Client: My target is the citrate lyase acyl carrier protein from Synergistales, with this sequence: MIETIAQAGTLESSDCLVTVSPSPTLELECRGATAGLFAERNRAVVESVLRERGLTGAKVQIQDQGALELTLRARIGTALDRARGGAR

The starting design is a 68-residue minibinder: PSPSEILLVQFKGQAKTLLRLAKEDPDLYKILQRVLKEEVEKYKGKNKELDEAFESFLRELKKIIEAH

Predicted complex (target, then binder):
Amino acid sequence: MIETIAQAGTLESSDCLVTVSPSPTLELECRGATAGLFAERNRAVVESVLRERGLTGAKVQIQDQGALELTLRARIGTALDRARGGAR
Amino acid sequence: PSPSEILLVQFKGQAKTLLRLAKEDPDLYKILQRVLKEEVEKYKGKNKELDEAFESFLRELKKIIEAH
Repeated sequence: MIETIAQAGTLESSDCLVTVSPSPTLELECRGATAGLFAERNRAVVESVLRERGLTGAKVQIQDQGALELTLRARIGTALDRARGGAR
Repeated sequence: PSPSEILLVQFKGQAKTLLRLAKEDPDLYKILQRVLKEEVEKYKGKNKELDEAFESFLRELKKIIEAH
């Protein structure tokens, strides 16, 4: 489980802003012009990124400004890595 | 239109932005390189223009990585 809140990305066109915070299960919130249209795609991407990192849960908030799946995947991964590596 | 044709249009429209984002964030370019290589394999051979666009982008991304 991640231990801190972290964020990656921007609200610029073609980007997305991803905020992650601790949760024992996956809680996904998507906002933006395509959020409802791509709900299944977004969830699949989040689940894949969590699995790659051995995480079973997180609250993931996505504010999508038209990001490609690859951009979304990269931003989610970065946010999660920051939330795991943010302790000093 | 096919998924590869849609992706080609979207990727060409966003390539400049993606390269700028990679220059600004060292953590991002490593993950983006891996993610993009996976996308290349997923669409390999389905659209020649998409294959070429991906190869060109990876070449530019490698230059950014090596410059750091």

How does it sit on the target?

Consultant: The structures and binding effects here are all computational predictions, with no experimental measurement behind them. Two binder helices face the target. On the first, Gln10, Phe11 and Gln14 gather around target Leu68. On the second, Leu28, Ile31 and Val35 lie along the target helix bearing Leu70, Ala74 and Thr78. Between them, binder Asp25 pairs with target Arg75 and Arg82.

Client: Binder Leu7, in the first helix, only grazes target Leu68. What does L7R do?

Consultant: It is predicted to diminish binding. The mutant has no reliable bound position, so its contacts cannot explain the loss. Leucine may help the binder's own packing in a way that charged arginine cannot.

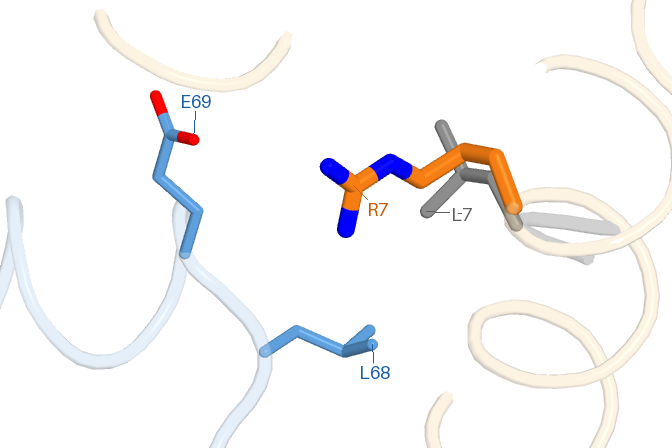
L7R overlaid on the parent's pose near target Leu68 and Glu69, with the old side chain gray, the new one orange and target residues blue. In every panel, a dashed line is a polar contact in that particular model; the discussion ignores those that don't recur across predictions.

Client: What about R20L/E39L? Binder Arg20 forms a salt bridge with target Glu12, while binder Glu39 rests on target Leu70, near the like-charged Glu69.

Consultant: Together, these edits are predicted to diminish binding. The mutant's placement is uncertain. It gives up both an attraction and a possible repulsion while adding two hydrophobic side chains, and neither edit can be blamed separately.

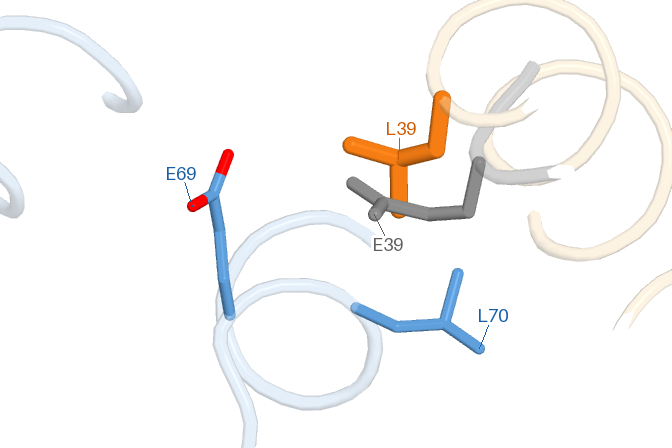
The E39L edit beside target Glu69 and Leu70.

Client: In the second helix, binder Ile31 lies against target Ala74, Gly77 and Thr78, and binder Arg34 pairs with target Glu52 close to Arg53. How does I31Q/R34K fare?

Consultant: This pair is predicted to boost binding greatly, and the mutant becomes the parent sequence. Gln31 still touches target Ala74 and Thr78 and adds hydrogen bonds to Arg53 and Asp81. Lys34 loses the salt bridge and stays near target Arg53, while binder Asp27 gains contact with target Thr78 and Arg82. Glutamine's amide plausibly suits the polar rim of this patch, although the two edits are not separated.

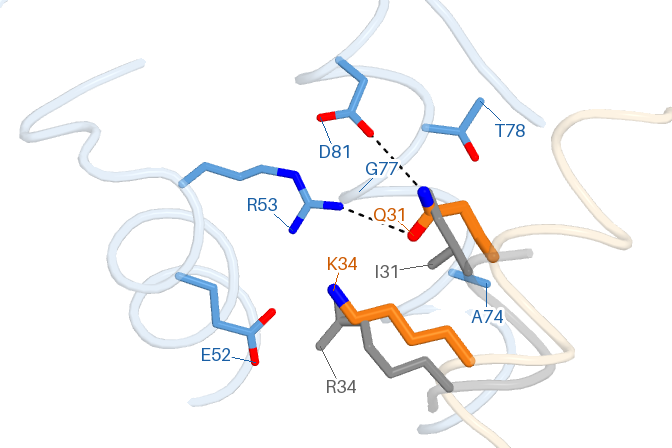
I31Q/R34K among target Glu52, Arg53, Ala74, Gly77, Thr78 and Asp81.

Client: Binder Leu28 now leans on target Arg75. What happens with L28R?

Consultant: The edit is predicted to diminish binding sharply, and no dependable pose emerges. A likely reason is that it puts a positive charge beside a target arginine, where leucine offers nonpolar packing.

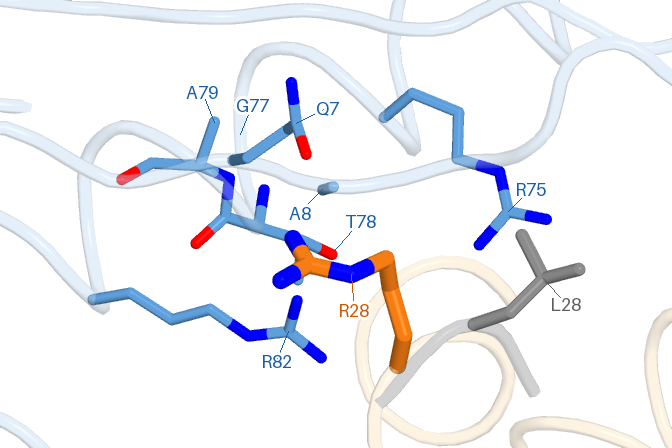
L28R overlaid on the parent's pose, with nearby target residues including Arg75, Thr78 and Arg82.

Client: Binder Gln14 touches target Ser14 and Leu68 and hydrogen-bonds to the backbone of Gly66. What of Q14L?

Consultant: Q14L is predicted to diminish binding substantially. The new contacts are uncertain, but leucine has no side-chain group that can hydrogen-bond to the target loop, which probably matters.

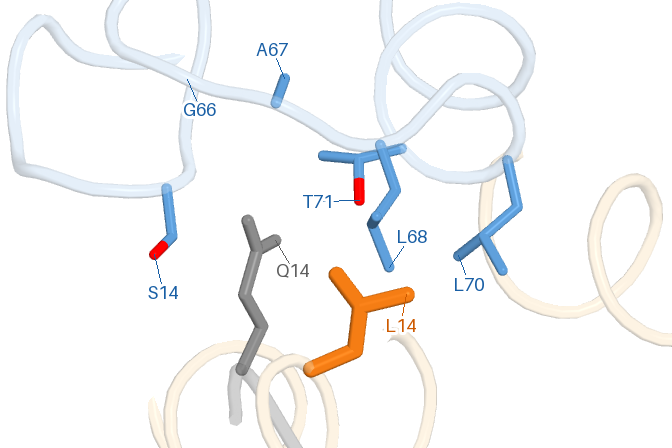
Q14L superimposed on the parent's pose near target Ser14, Gly66 and Leu68.

Client: And V35H? Binder Val35 sits against target Leu70, Arg73 and Ala74.

Consultant: That is predicted to diminish binding. His35 still meets target Arg73 and Ala74, but no longer Leu70. Binder Asp27 also loses its packing against target Arg82, and binder Gln31 leaves target Thr78. The larger, more polar ring may keep the helix from seating as closely as valine allows.

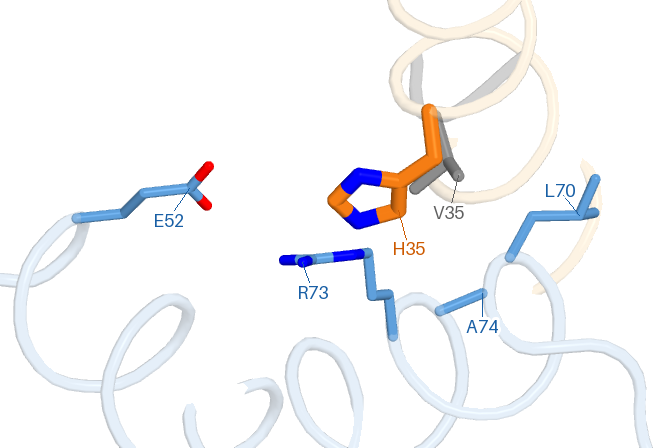
V35H with target Glu52, Leu70, Arg73 and Ala74.

Client: Back at binder Gln14, with its hydrogen bond to target Gly66 and contact with Ser14 and Leu68, how does Q14F do?

Consultant: It is predicted to diminish binding by a wide margin, leaving the binder without a convincing placement. An aromatic ring offers more packing surface than leucine, but apparently that is no substitute for the amide either.

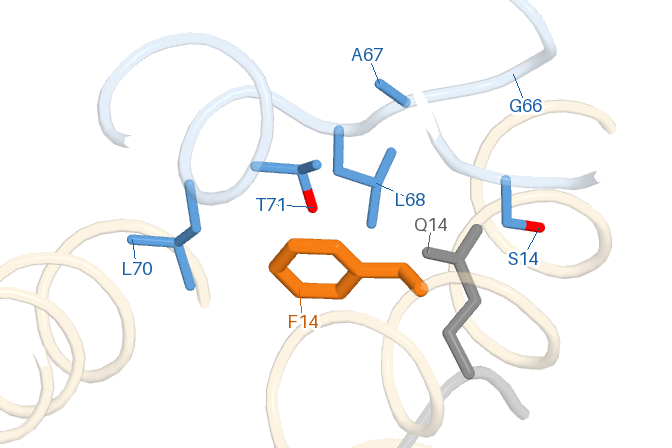
Q14F beside target Ser14, Gly66, Leu68 and Thr71.

Client: Binder Asp25, in the loop between the helices, forms salt bridges with target Arg75 and Arg82. What does D25Y give?

Consultant: A mutant predicted to diminish binding severely. Where it would sit is unclear. Tyrosine is bulky and neutral, so the likely cost is the loss of a compact negative charge facing the two arginines.

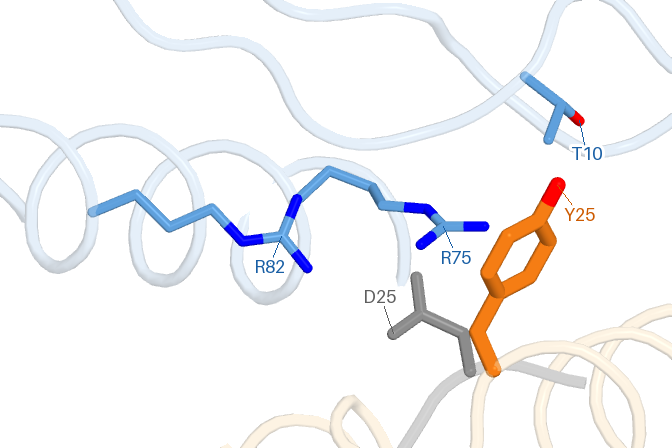
D25Y laid onto the parent's pose with target Thr10, Arg75 and Arg82.

Client: What about L28F, where the binder's leucine contacts target Arg75?

Consultant: L28F is predicted to boost binding strongly, and it joins I31Q/R34K in the parent sequence. Phe28 covers both target Ala74 and Arg75. Binder Gln31 gains contact with target Gly77, though binder Asp27 leaves target Thr78. The broad, uncharged ring probably fills the space over the small alanine and along the arginine's side chain better than leucine does.

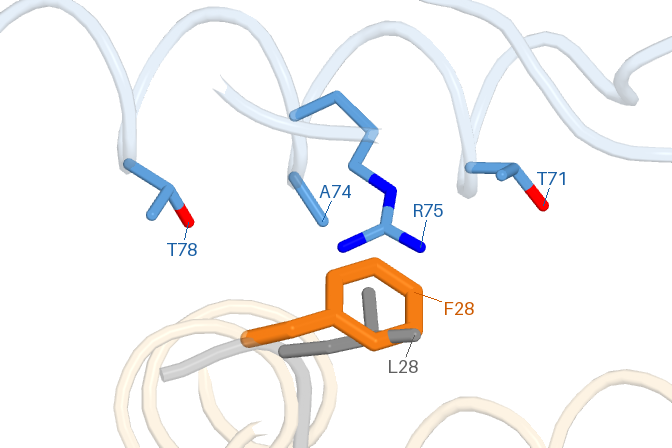
L28F against target Thr71, Ala74, Arg75 and Thr78.

Client: Its neighbor, binder Tyr29, has no consistent contact with the target. Does Y29A matter?

Consultant: It is predicted to boost binding, so the parent sequence takes on this edit too. Ala29 has no consistent target contact either, and the interface does not explain the gain. Alanine's preference for helices could help the binder hold its shape, but that is conjecture.

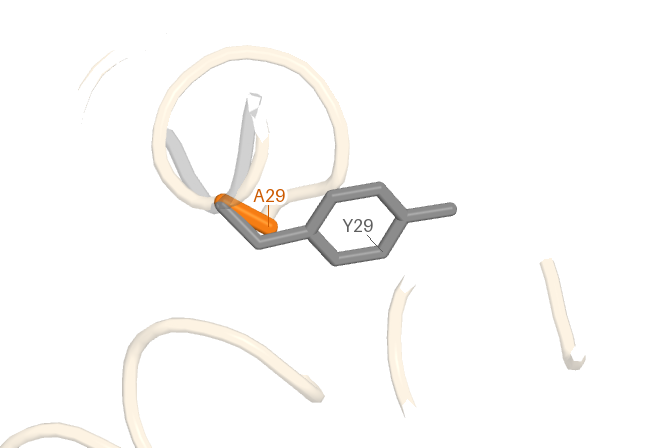
Y29A on the binder, with no target residue close enough to be drawn.

Client: Q14W/D25Q changes both the binder glutamine bonded to target Gly66 and the aspartate paired with target Arg75 and Arg82. What is the result?

Consultant: The combination is predicted to diminish binding greatly. Trp14 touches only target Ser14, and Gln25 makes a hydrogen bond to target Arg75 in place of the salt bridges. Binder Phe11 loses target Leu68 and Leu70, and binder Leu18 loses target Thr71, although binder Lys34 gains a salt bridge to target Glu52. The first helix appears to be dislodged, but the cost cannot be divided between the edits.

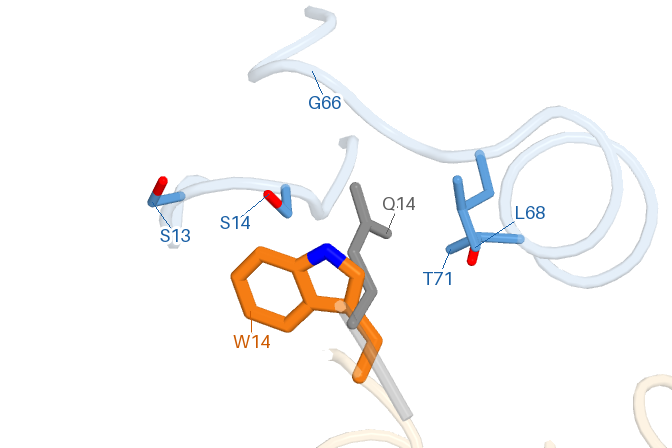
The Q14W edit near target Ser13, Ser14, Gly66, Leu68 and Thr71.

Client: How about R20S, at the binder arginine that pairs with target Glu12?

Consultant: Predicted binding is about the same, and the parent sequence keeps Arg20. Ser20 makes no lasting target contact, binder Phe11 loses target Leu68, and binder Gln31 loses target Thr78. The salt bridge seems dispensable, so its removal alone probably does not account for the R20L/E39L result.

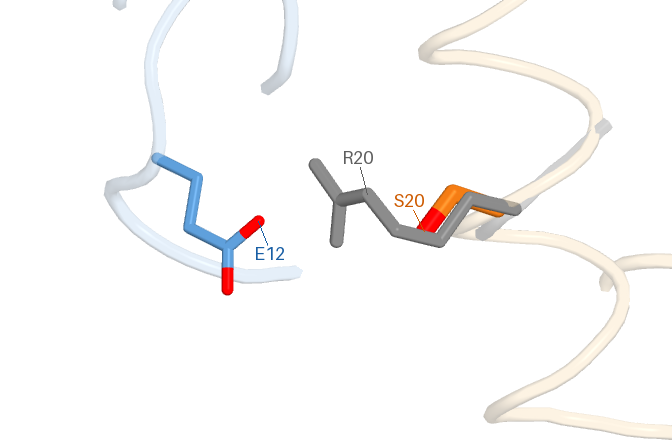
R20S opposite target Glu12.

Client: Binder Glu24 lies near the like-charged target Glu12, and binder Phe28 now spans target Thr71, Ala74 and Arg75. What does E24Q/F28A do?

Consultant: It is predicted to diminish binding steeply. Gln24 only brushes target Glu12, Ala28 scarcely reaches target Arg75 and Thr78, and binder Gln31 loses its hydrogen bond to target Asp81. Removing the ring probably leaves a gap, which would fit the L28F result, though this mutant does not isolate that edit.

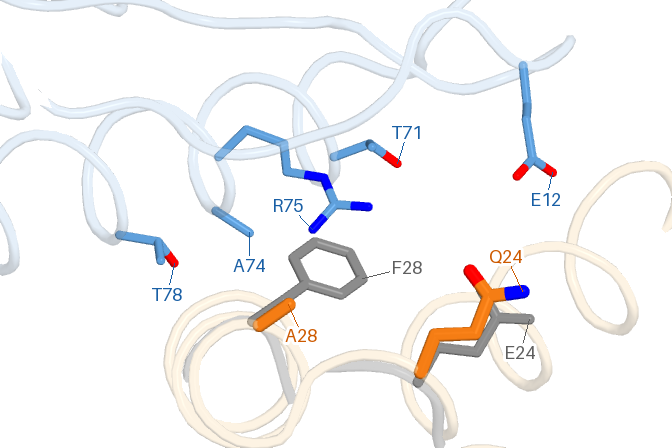
E24Q/F28A with target Glu12, Thr71, Ala74, Arg75 and Thr78.

Client: And E24H alone, replacing that binder glutamate near target Glu12?

Consultant: It is predicted to leave binding essentially unchanged and is not carried forward. His24 finds no steady partner on the target. Any repulsion between the two glutamates appears to cost little.

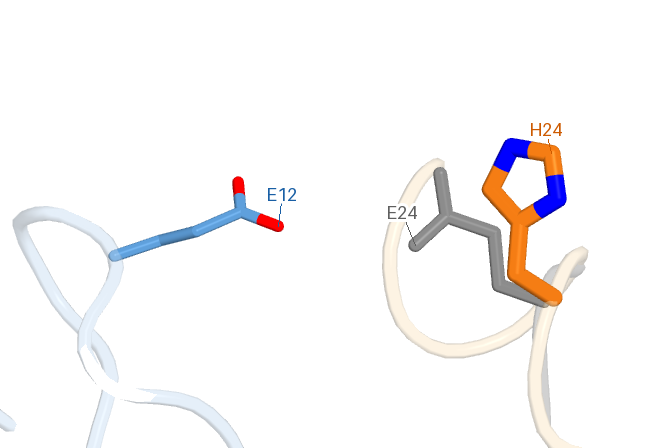
E24H near target Glu12.

Client: Binder Glu38, in the second helix, is similarly close to target Glu52. What about E38L?

Consultant: No appreciable change in binding is predicted, so Glu38 stays. Leu38 does not settle against the target. Perhaps water already screens the two charges, leaving little to gain by removing one.

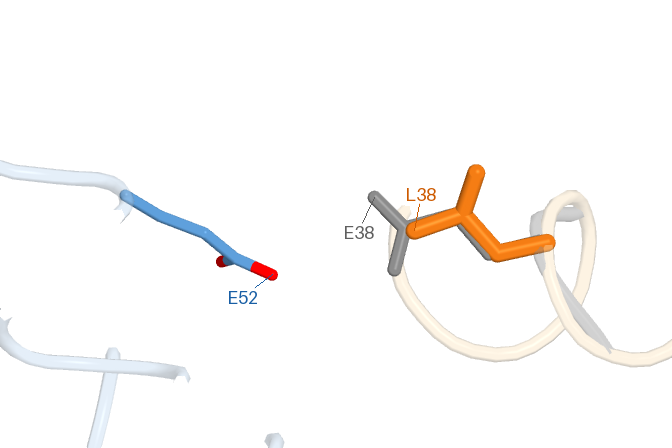
E38L near target Glu52.

Client: How does Q14L/D25V fare, given that binder Gln14 bonds to target Gly66 and binder Asp25 bridges target Arg75 and Arg82?

Consultant: The pair is predicted to diminish binding drastically, with no trustworthy pose. Neither hydrophobic side chain can make those polar interactions. Q14L already carries a large predicted penalty alone, so valine's share is unknown.

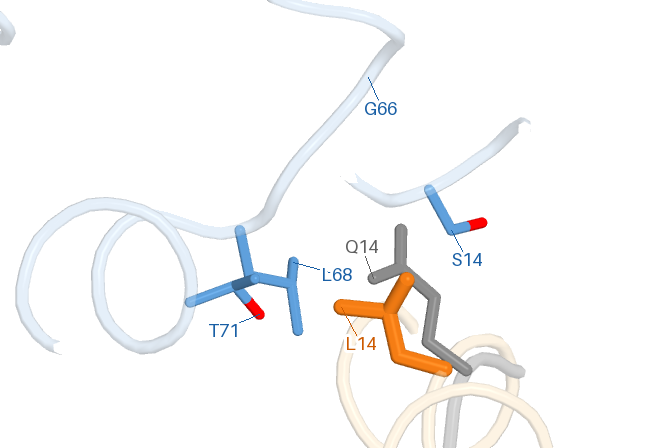
The Q14L edit overlaid on the parent's pose beside target Ser14, Gly66, Leu68 and Thr71.

Client: Binder Leu18, in the first helix, rests against target Thr71. What happens with L18D?

Consultant: L18D is predicted to diminish binding. Asp18 forms a hydrogen bond to target Thr71, but binder Phe11 loses target Leu68, and binder Gln14 loses its bond to target Gly66. The new bond probably does not repay those losses or the cost of partly burying a charge.

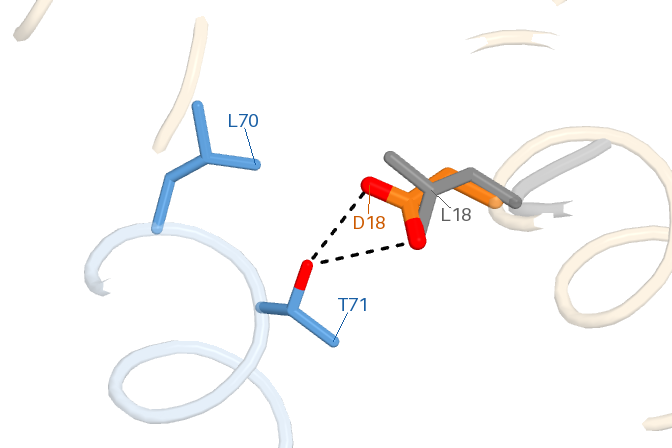
L18D beside target Leu70 and Thr71.

Client: Which design ranks best overall?

Consultant: The one carrying L28F/Y29A/I31Q/R34K, a combination predicted to boost binding greatly over the start, with a confidently modelled interface. Its sequence is: PSPSEILLVQFKGQAKTLLRLAKEDPDFAKQLQKVLKEEVEKYKGKNKELDEAFESFLRELKKIIEAH

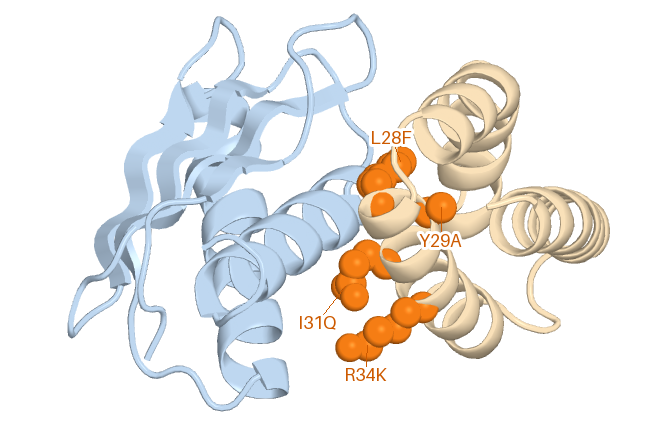
The whole final complex, with the target pale blue, the binder pale orange and side chains that differ from the start as orange spheres.

Client: So what does this target want from a binder?

Consultant: The predictions favor two polar anchors: glutamine at binder position 14, reaching the backbone of target Gly66, and aspartate at 25, facing target Arg75 and Arg82. Along the target helix they favor well-fitted nonpolar side chains, with phenylalanine at 28 over target Thr71, Ala74 and Arg75, leucine at 18 on target Thr71, and compact valine at 35 by target Leu70. Binder Gln31, bonded to target Arg53 and Asp81, is favored in combination with Lys34, and alanine is preferred to tyrosine at 29, away from the contact surface.

They argue against hydrophobic replacements at binder position 14, losing the charge at 25, arginine at 7 or 28, aspartate at 18, histidine at 35, leucines at both 20 and 39, and probably a small side chain at 28. The charges at 20, 24 and 38 can each be removed with little predicted effect, so a salt bridge or a like-charged neighbor does not by itself show that a position matters.